Biochemist: What surface of the target does this nanobody cover?

Structural biologist: A largely helical face, where nonpolar side chains lie among polar ones such as glutamine, threonine and tyrosine. The target is the putative UDP-N-acetylglucosamine--peptide N-acetylglucosaminyltransferase SEC from flowering plants, or possibly one domain of it. The structures and binding effects we discuss are all predicted by a model, and none is an experimental result.

Biochemist: Here is the target sequence: MHQGNYADAITCYTEVHRIDPTAADALVNRGNKFKEIDRVNEAIQDYVQAATIRPNMPEAHANLASAYKDSGLVETAIISYKQALRLRPDFPEATSCILYSVSVTRKTEMACFEMLKKLLEGK

And here is the starting nanobody: EVQLVESGGGQVETGGSLRLSCQASGSTSSILAMAWFRQRPGKEREFVATIEWARGITTYGSSVKGRFTISRDNAKSTVYLQMNSLKPEDTAVYYCYALVGGGNSWGQGTQVTVSS

Structure prediction before any mutation:
Amino acid sequence: MHQGNYADAITCYTEVHRIDPTAADALVNRGNKFKEIDRVNEAIQDYVQAATIRPNMPEAHANLASAYKDSGLVETAIISYKQALRLRPDFPEATSCILYSVSVTRKTEMACFEMLKKLLEGK
Amino acid sequence: EVQLVESGGGQVETGGSLRLSCQASGSTSSILAMAWFRQRPGKEREFVATIEWARGITTYGSSVKGRFTISRDNAKSTVYLQMNSLKPEDTAVYYCYALVGGGNSWGQGTQVTVSS
């Protein structure tokens, strides 16, 4: 169920994007499924393309930032989270995603606190 | 803020090749991705290719995949579009685009004309 369910969803979103290349929502949804099965590079690819074709989509930037953070690219993640919060200042999923994801290690936890501090200070 | 300058456009015969360049200046440390879009006569602006900056991950529009290659030189903050096997349908104004943390930037465009 788990792998088959994700493969069916990925196939569906791939077909939506093929029919409508401007369907940024489909790219974000496909990226989310890729991330759930630990295919982070494919997720980044989808989130970047979504943010490129629809720059005013805060979810694309927040999800991209989460993928960068999970890959250890904390400075890049901060840049992407700032854009998400600029587009939608009350984006609690972005804040919660940072705190939630950082709880695993000391370095990850410290990087999350620094990123969150910068976002709250408006830098 | 990021300023973008395209170059390399021109006229070429069907089957020919051209290489576009786009150099970014200003706050280039905040670049997340750079991309090429194009606007064909009578059409809306459409996505051509993008390169994610930190890892170099590339994505292509279906009409150009296999013929166009996007690449980057991080030291020069420059993105390239190598266009091979050009067709008359590729005739368009090509725009450089930068996805940045502080906003989005567009170039002025460079004309590519592919003659029959």
């Amino acid at each position: 169920m788990h792998q088959g369910n994700y493969a069916d969803a990925i196939t569906c979103y791939t077909e939506v994007h093929r029919i409508d290349p401007t369907a940024a929502d489909a790219l974000v949804n496909r990226g989310n499924k890729f991330k759930e099965i630990d295919r982070v590079n494919e997720a980044i690819q989808d989130y970047v393309q979504a943010a490129t074709i629809r720059p005013n989509m805060p979810e694309a930037h927040a999800n991209l930032a989460s993928a960068y953070k999970d890959s250890g690219l904390v400075e890049t993640a901060i840049i992407s989270y700032k854009q998400a919060l600029r587009l939608r200042p009350d984006f609690p999923e972005a804040t919660s995603c940072i705190l939630y994801s950082v709880s695993v290690t000391r370095k990850t936890e410290m990087a999350c606190f620094e990123m969150l501090k910068k976002l709250l200070e408006g830098k | 803020e990021v300023q973008l300058v395209e170059s390399g456009g021109g006229q070429v015969e069907t089957g020919g090749s051209l290489r576009l360049s786009c150099q970014a200046s200003g706050s280039t440390s905040s670049i997340l991705a750079m991309a090429w879009f194009r606007q064909r006569p009578g059409k809306e602006r459409e996505f051509v290719a993008t390169i994610e900056w930190a890892r170099g991950i590339t994505t292509y529009g279906s009409s150009v995949k296999g013929r166009f290659t996007i690449s980057r030189d991080n030291a020069k903050s420059t993105v390239y579009l190598q266009m091979n096997s050009l067709k008359p349908e590729d005739t368009a104004v090509y725009y450089c685009y930068a996805l940045v943390g502080g906003g989005n930037s567009w170039g002025q465009g460079t004309q590519v004309t592919v003659s029959s």

How do they meet?

Structural biologist: I number each chain sequentially, with no antibody scheme. The binder's Glu52 in CDR2 lies against the target's Ile44, Val48 and Tyr68. Leu32 in CDR1 rests on the target's Ile79 and Ser80, while framework residues Phe37 and Phe47 cover the target's Thr52. Replacements are always in the binder, and each candidate is compared with the template, meaning the best design so far.

Biochemist: What does E52Y do in CDR2?

Structural biologist: It underperforms in silico by a wide margin. Besides its packing, Glu52 makes a hydrogen bond to the target's Tyr68. The tyrosine candidate has no reliable docking, so I can only infer that a large ring is a poor substitute for the carboxylate in this arrangement.

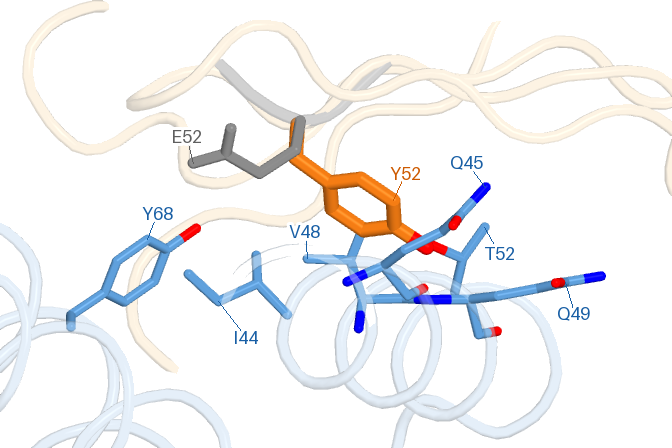
Close-up of E52Y near the target's Ile44, Val48 and Tyr68, with the old side chain gray, the new one orange and target residues blue. Here and below, any dashes link polar atoms that lie close in one sampled model; the text follows the consensus of the predictions, so the two can differ.

Biochemist: And T59V, further along that loop?

Structural biologist: The predicted effect is neutral. Thr59 hydrogen-bonds to the target's Gln45 and leans on Gln49. Valine has nearly the same shape and touches both, but that hydrogen bond goes, as does one from the binder's Thr58 backbone to Gln45. Packing apparently suffices here. The template keeps threonine.

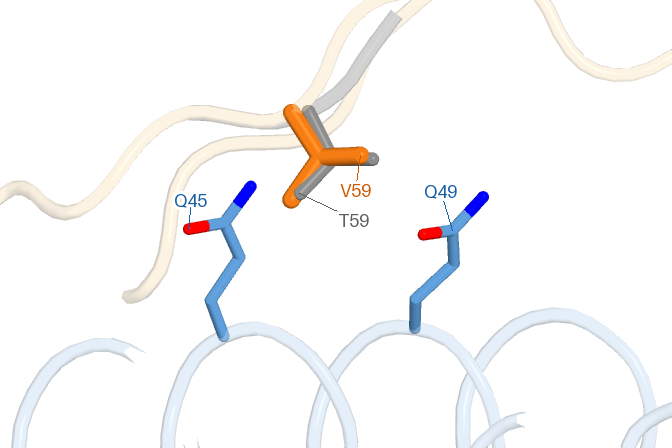
T59V beside the target's Gln45 and Gln49.

Biochemist: How does E52L+G101Y fare, pairing CDR2 with CDR3?

Structural biologist: The predicted effect is strongly negative. Leucine cannot make Glu52's hydrogen bond to the target's Tyr68, and tyrosine adds a ring where Gly101 only grazes the target's Ile79, Gln83 and Arg86. The candidate gets no dependable placement, and either replacement could be responsible.

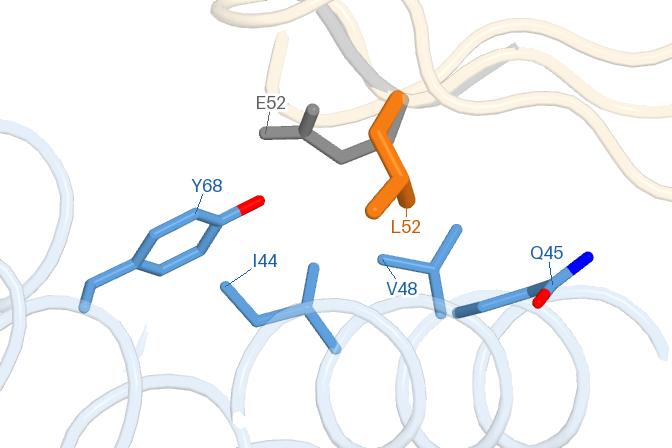
E52L with the target's Ile44, Gln45, Val48 and Tyr68.

Biochemist: What about G102D in CDR3?

Structural biologist: It ties with the template in silico and is not carried forward. Glycine and aspartate both just skim the target's Gln83 and Arg86. An acid near an arginine might form a salt bridge, but none appears in the model.

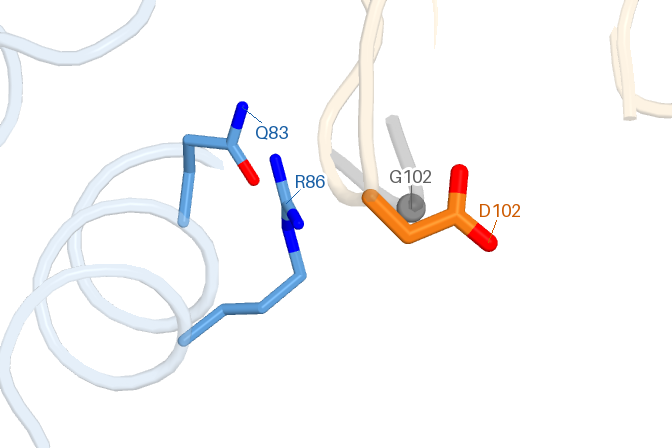
G102D near the target's Gln83 and Arg86.

Biochemist: Suppose CDR3 takes L99Y+G101N.

Structural biologist: That candidate underperforms in silico. Leu99 sits against the target's Ala51 and His61, with Gly101 at the margin of the interface. Both replacements add size and polarity, which may disturb the loop's fit, but the docking is uncertain and I cannot separate their effects.

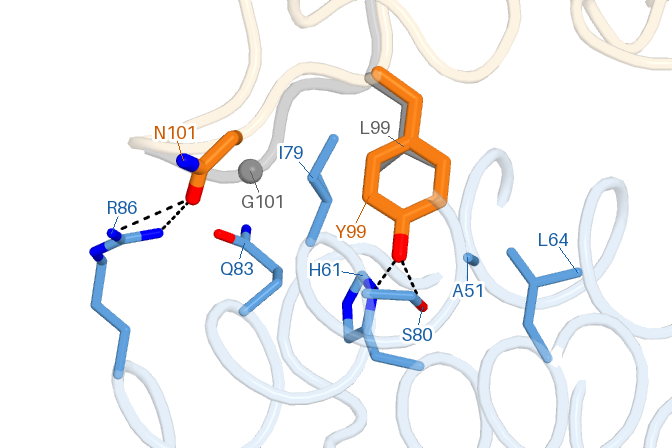
L99Y+G101N among the target's Ala51, His61, Ile79, Gln83 and Arg86.

Biochemist: What happens with L32F in CDR1?

Structural biologist: It has a large negative predicted effect. Leu32 nestles against the target's Ile79 and Ser80, whereas the phenylalanine candidate cannot be placed with confidence. Both side chains are hydrophobic, so I suspect the ring's size and rigidity.

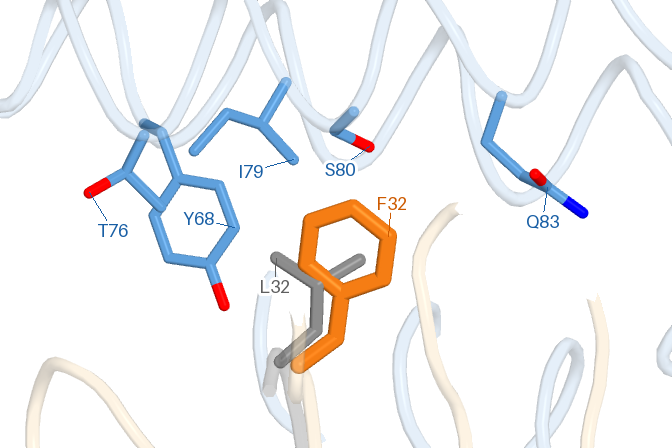
L32F with the target's Tyr68, Thr76, Ile79 and Ser80.

Biochemist: And L99E+G101F in CDR3?

Structural biologist: This pair heavily underperforms in silico, with no trustworthy complex. Glutamate puts a charge where leucine covers the target's Ala51 and His61, and burying a charge is usually costly. Phenylalanine also takes away glycine's backbone freedom. Either could explain the result.

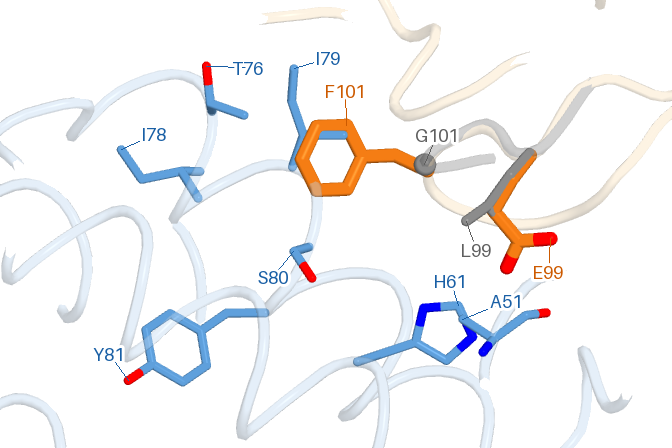
L99E+G101F near the target's Ala51, His61, Ile79 and Ser80.

Biochemist: How does a small polar side chain do in CDR2, with E52S?

Structural biologist: The predicted effect is sharply negative, and the docking becomes unreliable. Serine is probably too short to reproduce glutamate's packing on the target's Ile44 and Val48 or its bond to Tyr68. Since both a larger and a smaller residue fare badly, this arrangement seems to rely on glutamate's particular reach and chemistry.

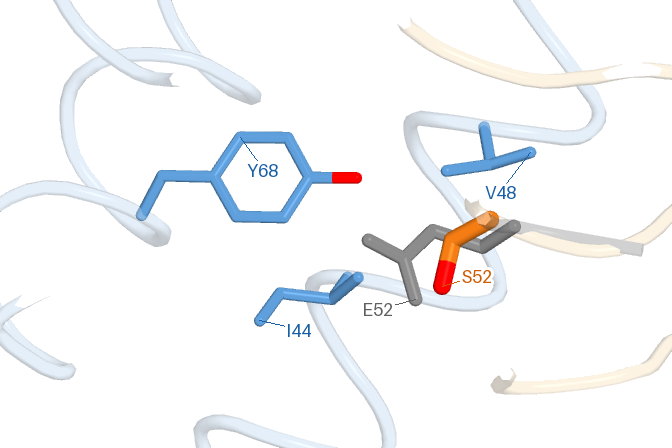
E52S facing the target's Ile44, Val48 and Tyr68.

Biochemist: What comes of S30D in CDR1?

Structural biologist: In silico it performs about level with the template, which stays as it is. Serine and aspartate each only brush the target's Ile79. At the rim, the added charge can presumably remain in water.

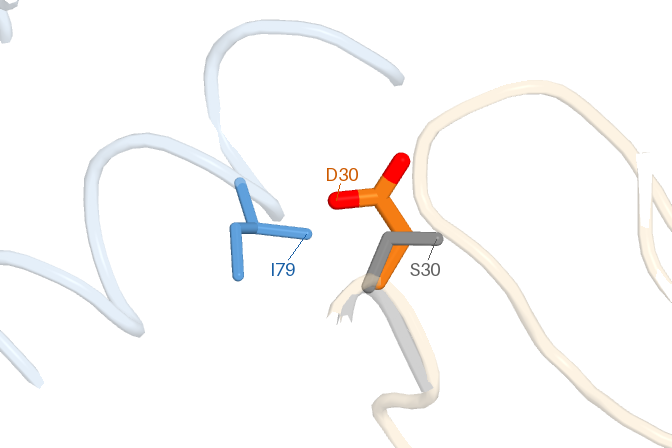
S30D next to the target's Ile79.

Biochemist: And the same acid at the end of CDR1, A35D?

Structural biologist: It underperforms badly in silico. Ala35 makes only slight contact with the target's Thr52, and the aspartate candidate has no convincing placement. So light a contact does not explain the loss, though the position may be too enclosed for a larger, charged group.

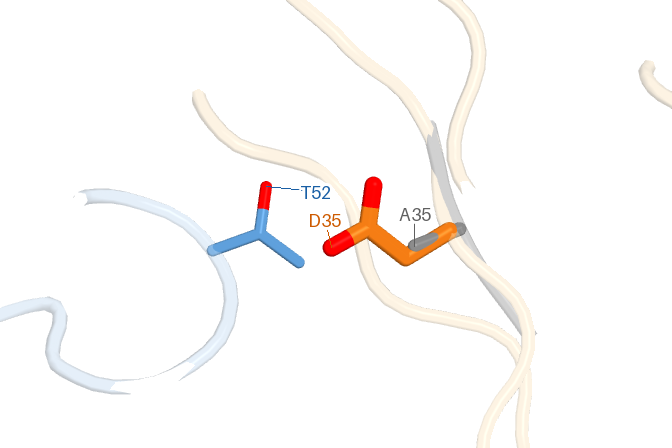
A35D and the target's Thr52.

Biochemist: What does T59L give in CDR2?

Structural biologist: A negative predicted effect, with the docking left in doubt. Leucine gives up threonine's hydrogen bond to the target's Gln45, but so does valine, at no apparent cost. Shape is the likelier cause: threonine and valine are compact and branch close to the backbone, while leucine extends further and may crowd the target's Gln45 and Gln49.

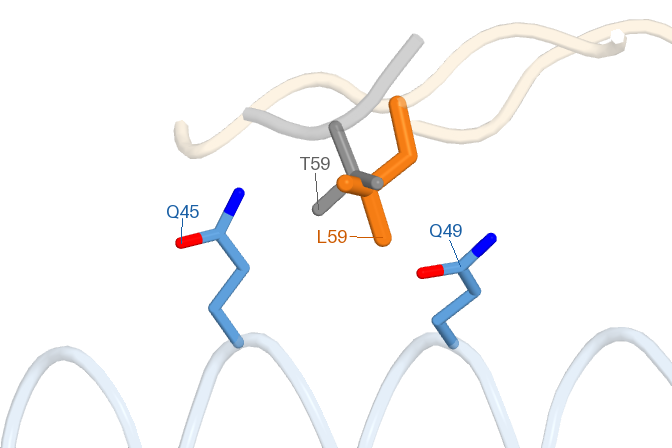
T59L beside the target's Gln45 and Gln49.

Biochemist: How about A35I in CDR1?

Structural biologist: It greatly underperforms in silico. Alanine's light touch on the target's Thr52 gives way to no dependable complex at all. With a charged and a nonpolar replacement both faring poorly, I infer a shortage of room, either at the interface or within the nanobody.

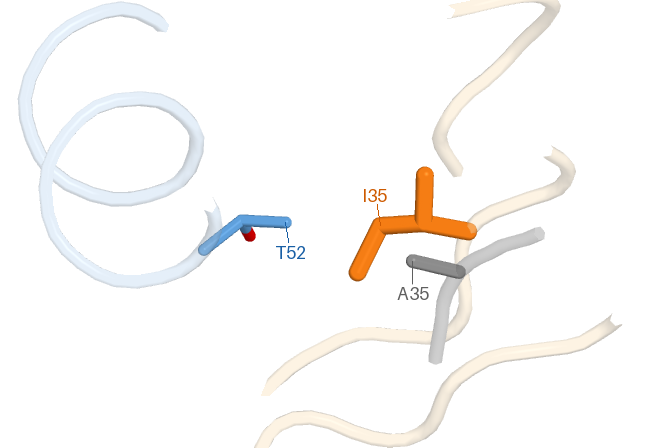
A35I and the target's Thr52.

Biochemist: What about E52Y+G103Y, across CDR2 and CDR3?

Structural biologist: It outperforms the template in silico by a wide margin and takes its place. The binder shifts on the target. Tyr52 lies on the target's Gln45 and Val48, giving up glutamate's contacts with Ile44 and Tyr68. Gly103 grazes the target's Gln83 and Arg86, whereas Tyr103 grazes Ile79. The binder's Leu32 moves from Ile79 and Ser80 to Val48, its Ala33 comes to rest on Thr52, and its Phe37 moves from Thr52 to Pro55.

E52Y alone does poorly, so its outcome depends on G103Y, but no candidate carries G103Y alone. Tyr103's faint contact cannot explain the gain. Perhaps it reshapes CDR3 and favors a docking in which Tyr52 has a surface to lie on.

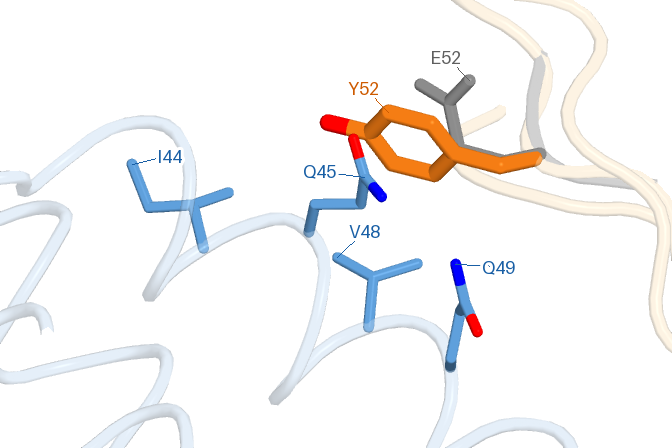
E52Y with the target's Ile44, Gln45, Val48 and Gln49.

Biochemist: On that template, what does Y97L do in CDR3?

Structural biologist: Its predicted effect is very negative. Tyr97 packs against the target's Thr52 and Pro55 and hydrogen-bonds to the backbone of Ala51. Leucine has neither the flat ring nor the hydroxyl, and the candidate cannot be docked reliably. Either loss may matter.

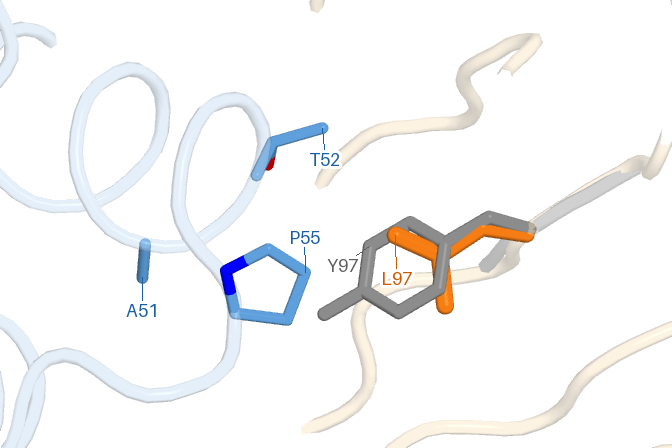
Y97L near the target's Ala51, Thr52 and Pro55.

Biochemist: And G102A, in the same loop?

Structural biologist: It underperforms severely in silico, leaving no credible placement. Gly102 now passes lightly by the target's His61, Ile79, Ser80 and Gln83. Aspartate is tolerated here in the starting design, so any need for glycine probably belongs to the shifted arrangement, which may leave no space for a methyl or require a backbone turn that suits glycine.

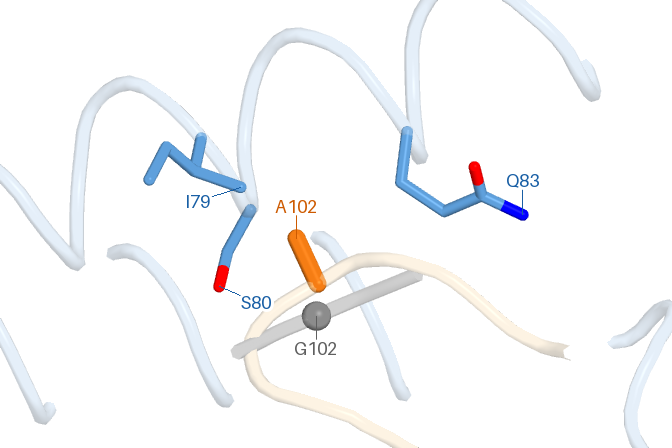
G102A beside the target's Ile79, Ser80 and Gln83.

Biochemist: What does L32F do in CDR1 of this template?

Structural biologist: The predicted effect is again strongly negative. Leu32 now rests on the target's Val48, and with phenylalanine the docking is once more uncertain. A rigid ring seems to fit neither of this position's environments.

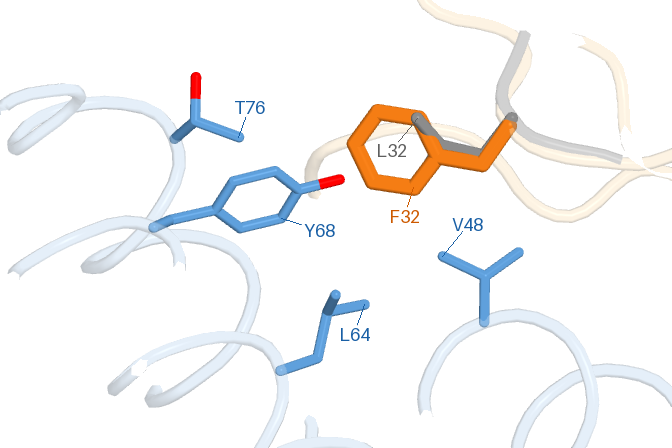
L32F among the target's Val48, Leu64, Tyr68 and Thr76.

Biochemist: How does N104S fare in CDR3?

Structural biologist: It outperforms the template in silico and is carried forward. Asn104 just reaches the target's Pro55 and Gln83, and serine lightly touches those and His61. These contacts do not account for the gain, though a smaller polar side chain may let the loop settle more easily.

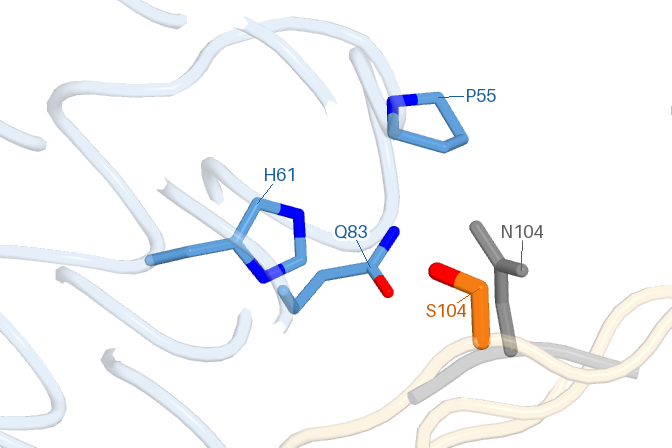
N104S with the target's Pro55, His61 and Gln83.

Biochemist: And L32M in CDR1?

Structural biologist: The predicted effect is positive, so it joins the template. Methionine keeps leucine's packing on the target's Val48, and a hydrogen bond appears between the binder's Gly101 backbone and the target's Tyr68. Unlike phenylalanine, methionine is slender and flexible, which may preserve the nonpolar contact while letting CDR3 approach the target.

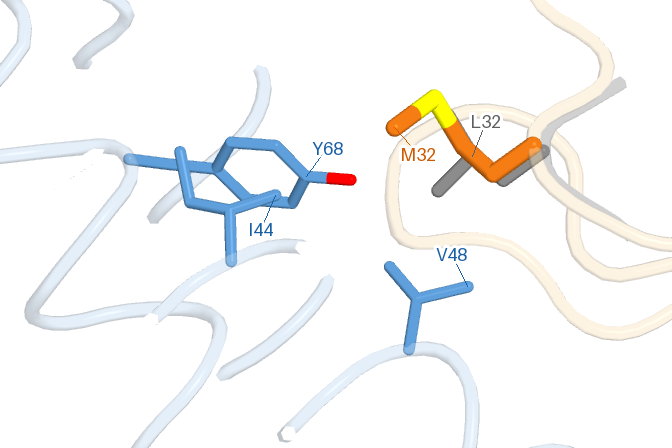
L32M near the target's Ile44, Val48 and Tyr68.

Biochemist: Which design comes out best overall?

Structural biologist: The one carrying L32M+E52Y+G103Y+N104S. It far outperforms the starting nanobody in silico, and its interface is predicted with confidence.

Its sequence is: EVQLVESGGGQVETGGSLRLSCQASGSTSSIMAMAWFRQRPGKEREFVATIYWARGITTYGSSVKGRFTISRDNAKSTVYLQMNSLKPEDTAVYYCYALVGGYSSWGQGTQVTVSS

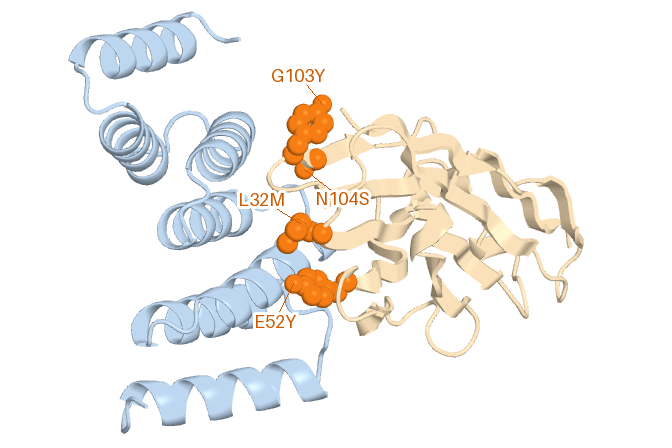
The whole final complex, with the target pale blue, the binder pale orange and the side chains that differ from the start as orange spheres.

Biochemist: So what does this target want from a binder?

Structural biologist: The predictions favor nonpolar and aromatic cover over the target's Val48, Thr52 and Pro55. Around Val48, the binder offers a flexible Met32, an aliphatic Leu99 and the ring of Tyr52, which also spans Gln45 and Gln49 and is favored only in the company of Tyr103. Its small Ala33 meets Thr52, its aromatic Phe37 and Trp106 meet Pro55, and Tyr97 covers both.

Around that core, the binder's Phe47 lies on the target's Thr22 and Ile53, and its Thr59 on Pro21. Hydrogen bonds link the binder's Arg55 to the target's Gln45 and the binder's Gly101 backbone to Tyr68. The predictions also favor keeping binder positions 102 and 104 small, as glycine and serine.

They argue against phenylalanine at binder position 32, leucine at 97 and even alanine at 102. In the starting arrangement they also disfavor enlarging Ala35, putting leucine at 59, or changing Leu99 and Gly101 together to the larger or more polar pairs tried, while acids at the rim bring no predicted gain. Those lessons may not all transfer, because a side chain's predicted value here depends on how the whole nanobody sits.